The target was a rhodanese-like domain protein from Paracoccaceae.

Target sequence: MGLSSVEFEFGGQSLSIRRAADGESKLPSTYAQSDRTCPEHCIEPGTAAAGVKTLTELEVFAFMQQNVSLGTGLLIDARLPTEYADGTIPGAISVPGATLVGNNPYREDLLLALGAKGAIGQMDFSGAFDLLIFDDGPWSPTARQAVQLLLDAGYPAQKILYYRGGLQMWHVLGLYTESSSTRLLTG

Starting minibinder sequence: SNHLRSYVIEFEVDEGVPDDDTMAWLRRILRRELDPEDEFAIVIGQEERRGGNKILYVVLYVRR

Folding the sequences together gives this model.
């Protein structure tokens, strides 16, 4: 039968990562395509960057139970916000890659929200969250690009982790995602 | 404990960045609606679609 659920704390709530029962899950067509252009590391084992650890699913579960539950780590979905809203890994927060680009005037505010202190160029990351970053899967450059942008901003490589399998492997293994009603503030 | 949540707020793709008055209004509303001890940040991002259109999105981060 294998693992059926993993419980963890996030934002004062108990959340669950659950696996579909036999015969209850189908692979979404978005993740069933096998002829996508494959970037240079798509087939080969590799890291997103030097010093950035690559995790598999059991290590993702441990990160949620330990780092996220203790408030020392964040699971980050680097995809577009609309993709995040349509379905993401339970407990993930949205940090779209474009928010991290160097010419974004809001980049400093984002780094401060991630627990950095100071100003761009002299930031102290000692209290910043450990970040576990994912996207659609190995064929997508989005999470790797977000990792590089964080490194360019001074985020320590040792505080960044990469879930290479992403949502594609998540779905292949029958793990549920959460789609949340978008909480929109409308004027 | 220290935890961070995100909320996605989307604006129309072809509109510019919200002006200072709009941002000040949004900050006042958020300050009023959030618990006094909560810290928050509003982060705006832009991405370019194929075809040249830009997507503007706003992400609210709240830390307790």
């Amino acid at each position: 039968m294998g693992l059926s659920s993993v419980e963890f704390e996030f934002g004062g709530q108990s959340l669950s990562i659950r696996r579909a029962a036999d015969g209850e899950s189908k692979l979404p067509s978005t993740y069933a395509q096998s002829d996508r252009t494959c970037p240079e590391h798509c087939i080969e084992p590799g890291t997103a960057a030097a010093g950035v650890k690559t995790l598999t699913e059991l290590e993702v579960f441990a990160f949620m139970q330990q780092n996220v539950s203790l408030g020392t780590g964040l699971l980050i979905d680097a995809r577009l916000p609309t993709e995040y809203a349509d379905g993401t890994i339970p407990g993930a927060i949205s940090v779209p890659g474009a928010t991290l680009v160097g010419n974004n005037p809001y980049r400093e505010d984002l780094l401060l929200a991630l627990g950095a202190k100071g100003a761009i160029g002299q930031m102290d990351f000692s209290g910043a969250f450990d970040l576990l970053i994912f996207d659609d899967g190995p064929w997508s450059p989005t999470a790797r690009q977000a990792v590089q942008l964080l490194l360019d901003a001074g985020y320590p490589a040792q505080k960044i982790l990469y879930y290479r399998g992403g949502l594609q492997m998540w779905h292949v293994l029958g793990l549920y995602t959460e789609s949340s009603s978008t909480r929109l503030l409308t004027g | 404990s220290n935890h961070l949540r995100s909320y996605v707020i989307e604006f129309e793709v072809d509109e510019g960045v919200p002006d200072d008055d709009t941002m000040a209004w949004l900050r006042r509303i958020l300050r009023r609606e959030l618990d006094p001890e909560d810290e928050f940040a509003i982060v705006i991002g832009q991405e370019e679609r194929r075809g040249g259109n830009k997507i503007l999105y706003v992400v609210l981060y709240v830390r307790r």

All structures and binding outcomes described here were predicted by a model, and none was measured.

## Mutant 1: Y7F+I44V

In the starting binder, which served as the first reference, Tyr7 on strand 1 had no stable target contact. Ile44 on strand 2 lay against target Tyr106 and hydrogen-bonded through its backbone to target Asn104. The mutant ranked about level with the reference and was not kept. Phe7 likewise found no partner, while Val44 preserved both interactions, suggesting that the extra methyl group of isoleucine contributed little.

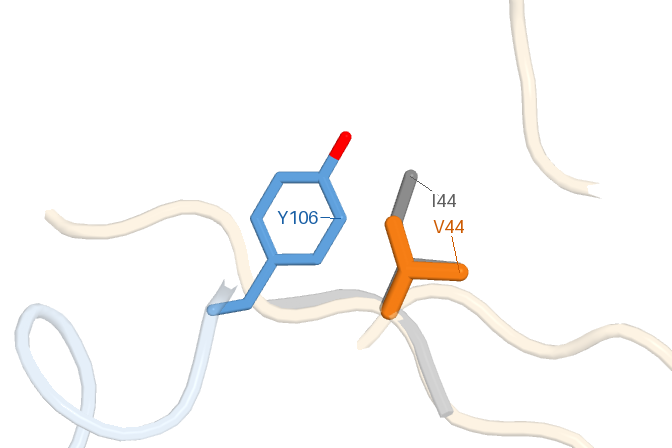
I44V beside target Tyr106, with the old side chain in gray, the new one in orange and the target residue in blue. Only one of the repeated predictions is pictured each time, with dashes for its possible hydrogen bonds; the description keeps to bonds found in a majority of the models.

## Mutant 2: A41I+Q46L+E47N

All three substitutions fell on binder strand 2, where Ala41 grazed target Asp109 and Ala113, Gln46 grazed target Ala98, and Glu47 rested against target Leu80 and Ala98. This mutant underperformed in silico. It could not be placed on the target with confidence, so no contacts were available to explain the decline.

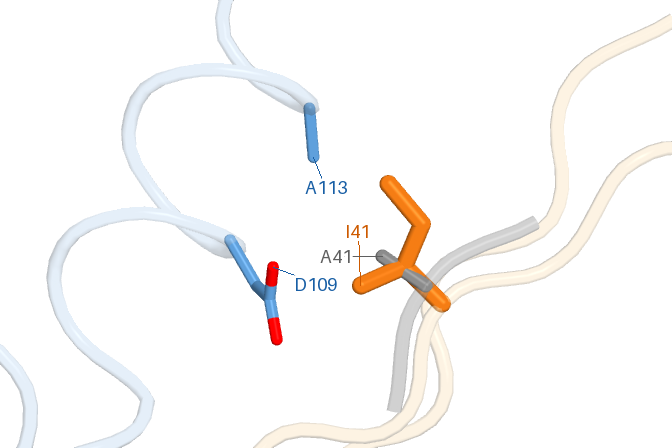
The site of A41I, with target Asp109 and Ala113.

## Mutant 3: Y7E+V17A

Neither Tyr7 on binder strand 1 nor Val17 in a binder loop touched the target consistently. The mutant ranked far higher and became the reference. Glu7 formed a salt bridge with target Arg183, whereas Ala17 made no steady contact. Nearby, binder Val8 and Glu10 engaged target Thr182, and the Glu10 backbone paired with that of target Arg183. The new negative charge may have helped align strand 1 with the target's C-terminal strand, although Y7E was not tested alone.

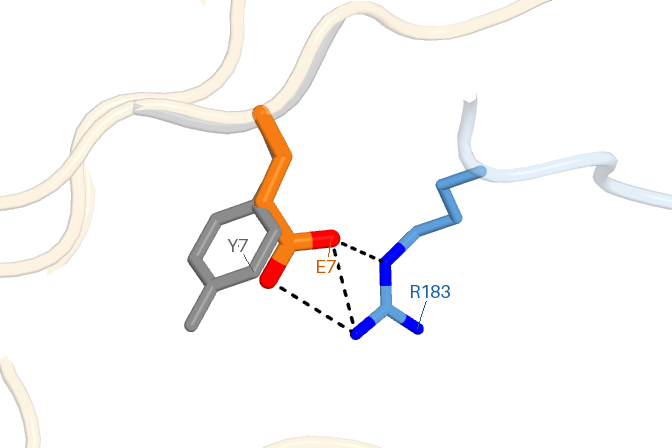
Y7E and target Arg183.

## Mutant 4: N2Q+L30E+G45L

Asn2 in the binder's N-terminal loop contacted target Phe129, Leu30 on the helix contacted target Leu185, and Gly45 on strand 2 brushed target Thr99 and Asn104. By the model, the mutant was far less likely to bind than the reference. Gln2 added hydrogen bonds to target Gly71 and Gly127, and Leu45 reached target Pro81, but Glu30 only skimmed target Tyr106. Trading a hydrophobic contact with Leu185 for a carboxylate may have outweighed the gains, though the other substitutions could also have been responsible.

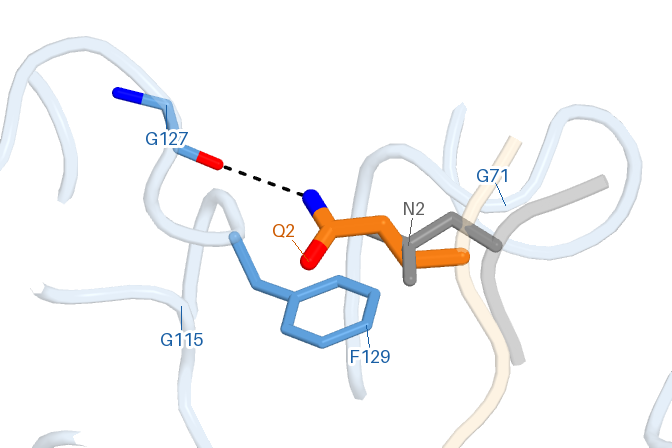
N2Q with target Gly71, Gly115, Gly127 and Phe129.

## Mutant 5: A17V+I42P+N53R

Binder Ala17, in a loop, and Asn53, on strand 3, lacked steady target contacts, and Ile42 on strand 2 only just reached target Tyr106. The mutant outperformed the reference in silico and replaced it, carrying Glu7 forward and restoring Val17. The substituted positions remained as peripheral as before. Elsewhere, binder Ser6 gained a hydrogen bond to target Tyr84 and binder Phe11 settled against target Leu185 and Thr186, while the Glu7 salt bridge disappeared. Proline restricts the backbone and may have adjusted the binder's fit, but direct contacts did not explain the improvement.

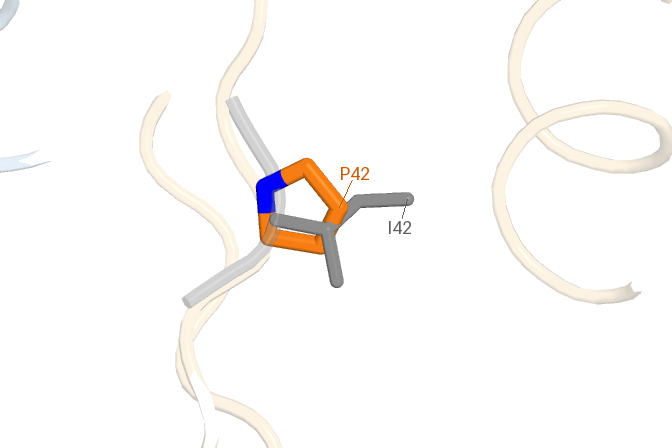
I42P, with no target residue near enough to be drawn.

## Mutant 6: L4V+S6W

On binder strand 1, Leu4 sat among target Leu74, Ile93, Ala113 and Phe129. Binder Ser6 touched target Ile93 and hydrogen-bonded to Tyr84 and the Ser94 backbone. The pair of substitutions ranked far lower than the reference. Val4 reached only Phe129, and Trp6 lay against Ile93 and Ser94 without the hydrogen bonds. Valine was probably too short for the hydrophobic pocket and tryptophan poorly suited to a small polar site, though their effects could not be separated.

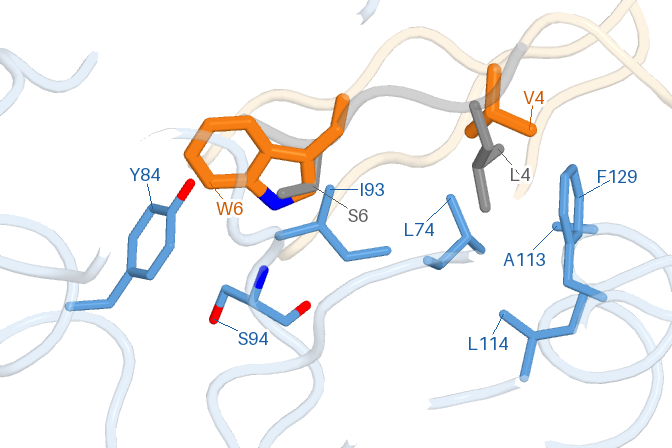
L4V+S6W among target Leu74, Tyr84, Ile93, Ser94, Ala113 and Phe129.

## Mutant 7: N2I+R63F

The binder's loop residue Asn2 rested on target Phe129, and Arg63 on strand 3 donated a hydrogen bond to the backbone of target Ala113. In silico, the mutant underperformed by a wide margin. Both new side chains touched the same partners, but Phe63 could not supply that bond, and binder His3 and Ser6 lost hydrogen bonds to target Gly11 and Tyr84, respectively. Removal of a polar anchor at position 63 was one plausible cause.

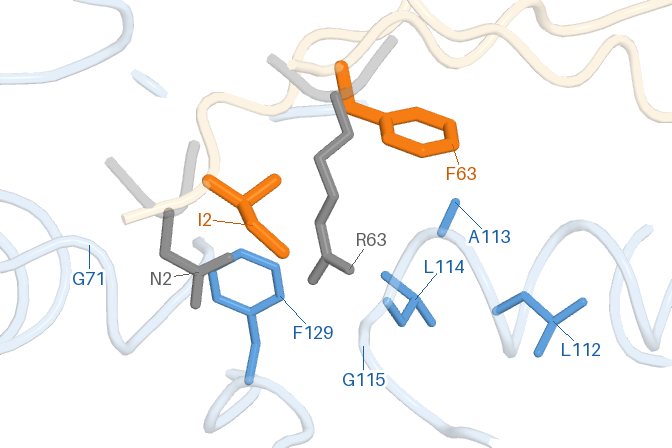
N2I+R63F with target residues including Ala113 and Phe129.

## Mutant 8: F11V+M23I+Y57Q

Binder Phe11 on strand 1 contacted target Leu185 and Thr186, Met23 on the helix contacted target Tyr106, and Tyr57 on strand 3 contacted target Pro81 and Thr82. The ranking hardly moved, and the reference was retained. Ile23 and Gln57 kept their predecessors' partners. Val11 only grazed Leu185, which binder Trp25 now touched. Neither of the replaced aromatic rings appeared essential.

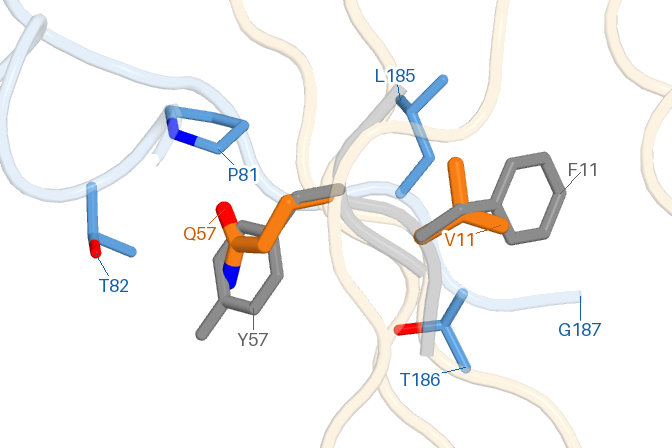
F11V+Y57Q with target Pro81, Thr82, Leu185, Thr186 and Gly187.

## Mutant 9: L26I+Y57H+V59N

Leu26 on the binder helix lightly touched target Leu185. On strand 3, Tyr57 lay against target Pro81 and Thr82, and Val59 against target Pro81, Ser94 and Pro96. The model found this mutant about as likely to bind as the reference, which stayed in place. Ile26 had no stable contact, His57 kept both partners, and Asn59 hydrogen-bonded to Ser94 while still touching Pro96. A compact polar residue thus seemed acceptable at position 59, perhaps because hydrogen bonding offset the lost packing.

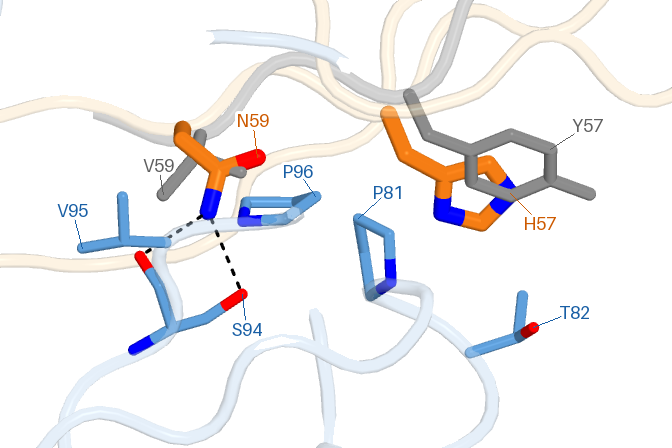
Y57H+V59N with target Pro81, Thr82, Ser94, Val95 and Pro96.

## Mutant 10: R5F+F11I

Along binder strand 1, Arg5 brushed target Ile93 and Phe11 leaned on target Leu185 and Thr186. The mutant ranked alongside the reference and was not adopted. Phe5 met target Phe10 and Gly11, although binder His3 lost its contact with Phe10. Ile11 scarcely reached Leu185, which binder Trp25 again contacted. These exchanges may have roughly cancelled.

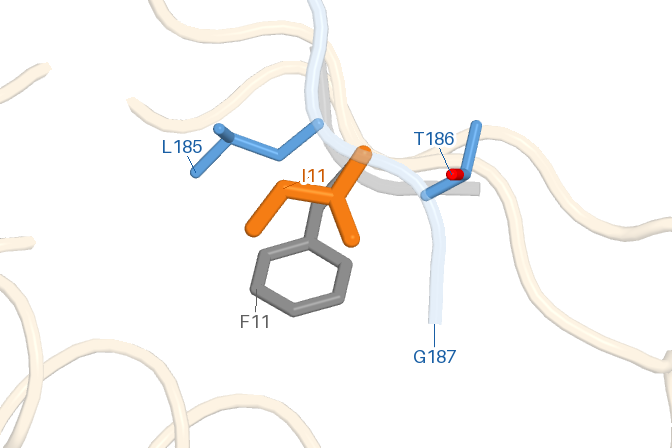
F11I beside target Leu185, Thr186 and Gly187.

## Mutant 11: N2L+V8W

Binder Asn2 touched target Phe129 from the N-terminal loop. Val8 on strand 1 fitted among target Pro81, Tyr84 and Thr182, with its backbone bonded to target Arg183. The mutant ranked far below the reference. Leu2 made only glancing contacts. Trp8 kept the backbone bond but shifted onto target Thr82 and Ala85, and binder Glu10 lost its backbone pairing with target Arg183 and Leu185. The indole was probably too large for the valine site and may have pried the strands apart, although N2L could have contributed.

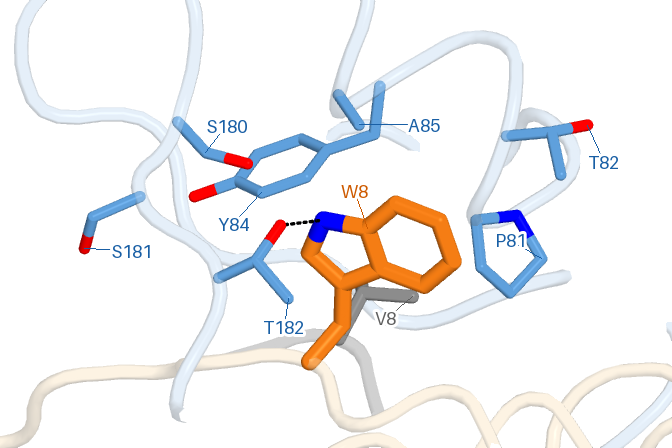
V8W among target Pro81, Thr82, Tyr84, Ala85 and Thr182.

## Mutant 12: E12D+A41T+V59L

The backbone of binder Glu12 on strand 1 paired with target Leu185 and Gly187. Ala41 on strand 2 touched target Asp109, and Val59 on strand 3 touched target Pro81, Ser94 and Pro96. Binding was predicted to be far less likely than for the reference. Asp12 disengaged, Thr41 added a contact with target Ala113, and Leu59 lost Ser94. Binder Leu4 also parted from Ala113, and binder Arg27 lost its salt bridge with Asp109. The larger residues at 41 and 59 may have displaced their neighbours, but no single cause was isolated.

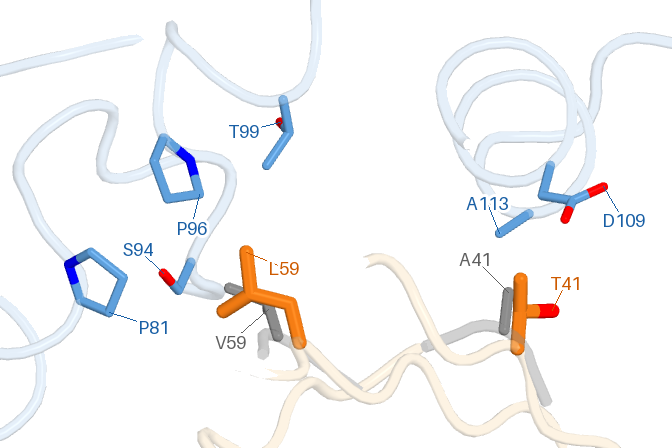
A41T+V59L with target Pro81, Ser94, Pro96, Asp109 and Ala113.

## Mutant 13: I9D+Y57I+V59I

Ile9 on binder strand 1 lay against target Leu185, while Tyr57 and Val59 on strand 3 together covered target Pro81, Thr82, Ser94 and Pro96. This combination greatly underperformed the reference in silico. No reliable bound arrangement emerged, leaving any explanation tentative. Aspartate would be a poor partner for Leu185, and isoleucine might have crowded position 59.

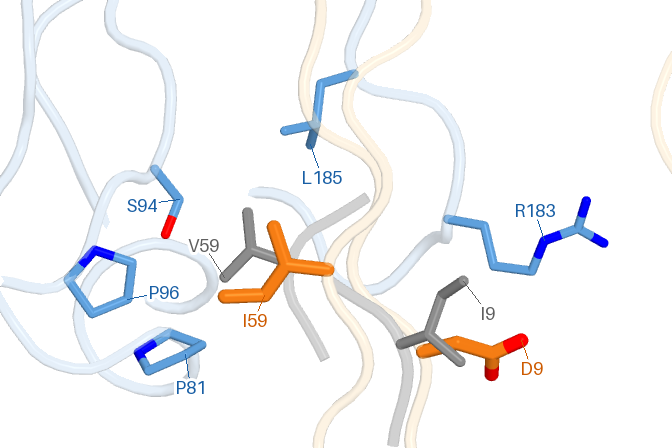
The sites of I9D+V59I, with target Pro81, Ser94, Pro96, Arg183 and Leu185.

## Mutant 14: D19K+V43S

Asp19 on the binder helix skimmed target Tyr106, and Val43 on strand 2 contacted target Thr99 and Tyr106. The mutant performed comparably in silico, so the reference stood. Lys19 had no steady partner. Ser43 kept Thr99 and hydrogen-bonded to target Asn104, which may have compensated for the loss of Tyr106 packing at binder positions 43 and 44.

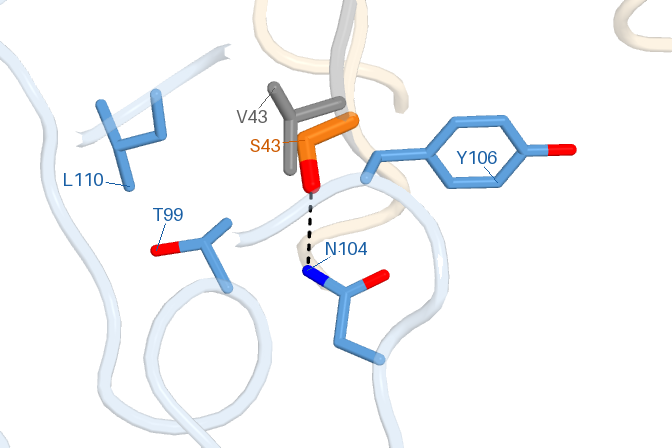
V43S with target Thr99, Asn104, Tyr106 and Leu110.

## Mutant 15: N2S+F11M+D19L

In the reference, loop residue Asn2 met target Phe129, Phe11 on strand 1 met target Leu185 and Thr186, and helical Asp19 grazed target Tyr106. The rank was essentially unchanged, and the mutant was not carried forward. Ser2 exchanged Phe129 for a backbone hydrogen bond with target Gly71, Leu19 settled onto Tyr106, and Met11 only brushed Leu185. Binder Glu12 lost its backbone pairing, suggesting that this end of the strand could loosen, at least when contacts were gained elsewhere.

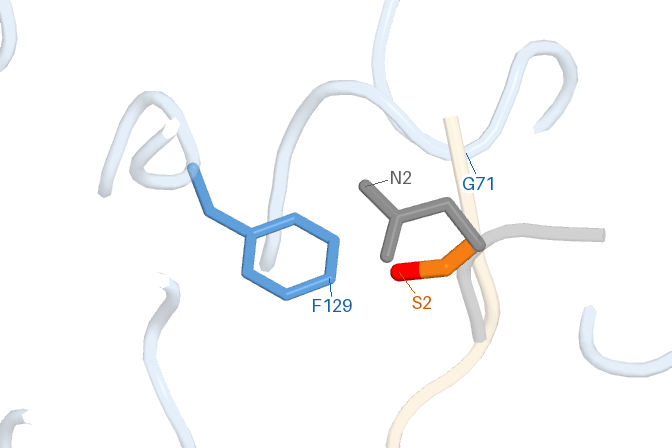
N2S with target Gly71 and Phe129.

## Mutant 16: E10R+F11V+Q46E

On binder strand 1, Glu10 touched target Leu184 and paired through its backbone with Arg183 and Leu185, while Phe11 contacted target Leu185 and Thr186. Binder Gln46 on strand 2 lay across target Leu80, Pro81 and Thr82, hydrogen-bonding to the last. By the model, binding was about equally likely, and the reference was kept. Arg10 preserved the pairing and added hydrogen bonds to target Thr182, Val11 made only slight contact, and Glu46 reproduced the glutamine's interactions. The charge reversal at position 10 was probably tolerated because the pairing used main-chain atoms.

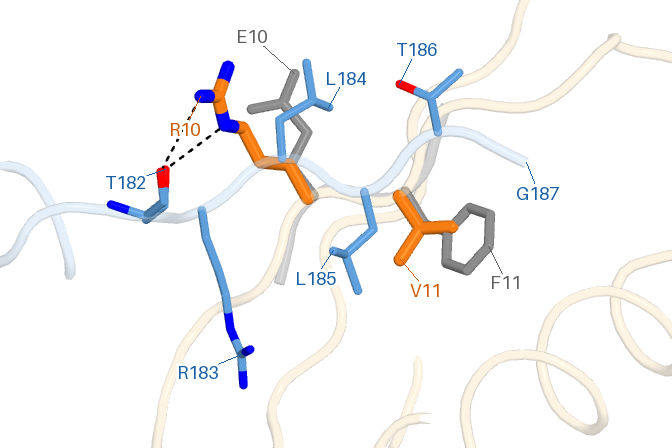
E10R+F11V alongside target Thr182 through Gly187.

## Mutant 17: N2R+D20V+V59E

Binder Asn2 in the loop contacted target Phe129, Asp20 on the helix hydrogen-bonded to target Tyr106, and Val59 on strand 3 sat against target Pro81, Ser94 and Pro96. The mutant ranked much lower than the reference. Arg2 and Val20 made no stable contacts, and binder Glu33 lost its salt bridge with target Arg183. Glu59 retained the valine's partners and hydrogen-bonded to Ser94. The decline may have reflected the lost contacts, the cost of burying a longer, charged side chain at position 59, or both.

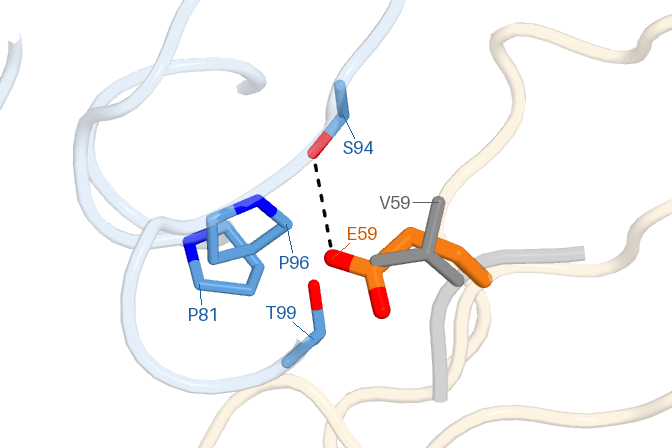
V59E with target Pro81, Ser94, Pro96 and Thr99.

## Mutant 18: L4K+R63L

Leu4 on binder strand 1 occupied the pocket formed by target Leu74, Ile93, Ala113 and Phe129, and Arg63 on strand 3 bonded to the target Ala113 backbone. The model rated the mutant far less likely to bind and could not position it reliably. Lysine would bring a charge into a hydrophobic pocket, and leucine would remove a side-chain hydrogen-bond donor, so either substitution could plausibly have accounted for the result.

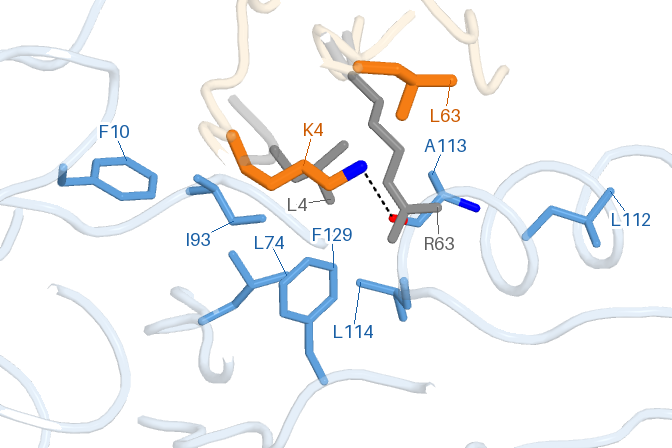
The sites of L4K+R63L, with target Leu74, Ile93, Ala113 and Phe129.

## The final design and its interface

Mutant 5 was the best design overall. It differed from the start by Y7E+I42P+N53R, ranked far higher, and had a confidently predicted interface.

Final sequence: SNHLRSEVIEFEVDEGVPDDDTMAWLRRILRRELDPEDEFAPVIGQEERRGGRKILYVVLYVRR

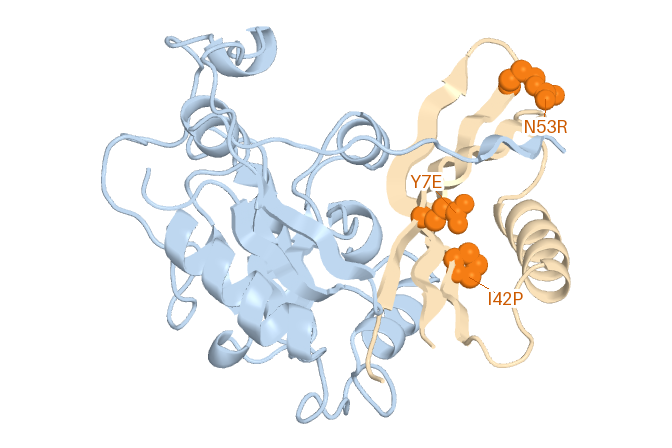
The final complex, with the target in pale blue, the binder in pale orange and the side chains that differ from the start as orange spheres.

The predictions favored a binder whose first strand ran from the target's hydrophobic pocket to its C-terminal strand. Along it, the preferred residues were leucine at position 4, a small hydrogen-bonding residue at 6, a compact hydrophobic residue at 8 and a hydrophobic partner for target Leu185 at 9, followed by backbone pairing at 10. On strand 3, they favored a compact residue at 59, either valine or asparagine, and arginine at 63. Binder Tyr61, never varied, also contacted target Ser94, Val95 and Leu110, while the helix and strand 2 covered target Tyr106 and Asp109. Binder Glu7, Pro42 and Arg53 accompanied the gains, although none was tested alone.

The model tolerated the replacements tried at binder positions 5, 10, 11, 19 and 43, as well as glutamine or histidine at 57. It disfavored mutants carrying a shorter or charged residue at 4, tryptophan at 6 or 8, an acidic residue at 9 or 30, a larger side chain at 2 or 59, or a hydrophobic one at 63. Because these substitutions always came in combination, the case for avoiding them was strongest where different mutants agreed, as at positions 4, 59 and 63.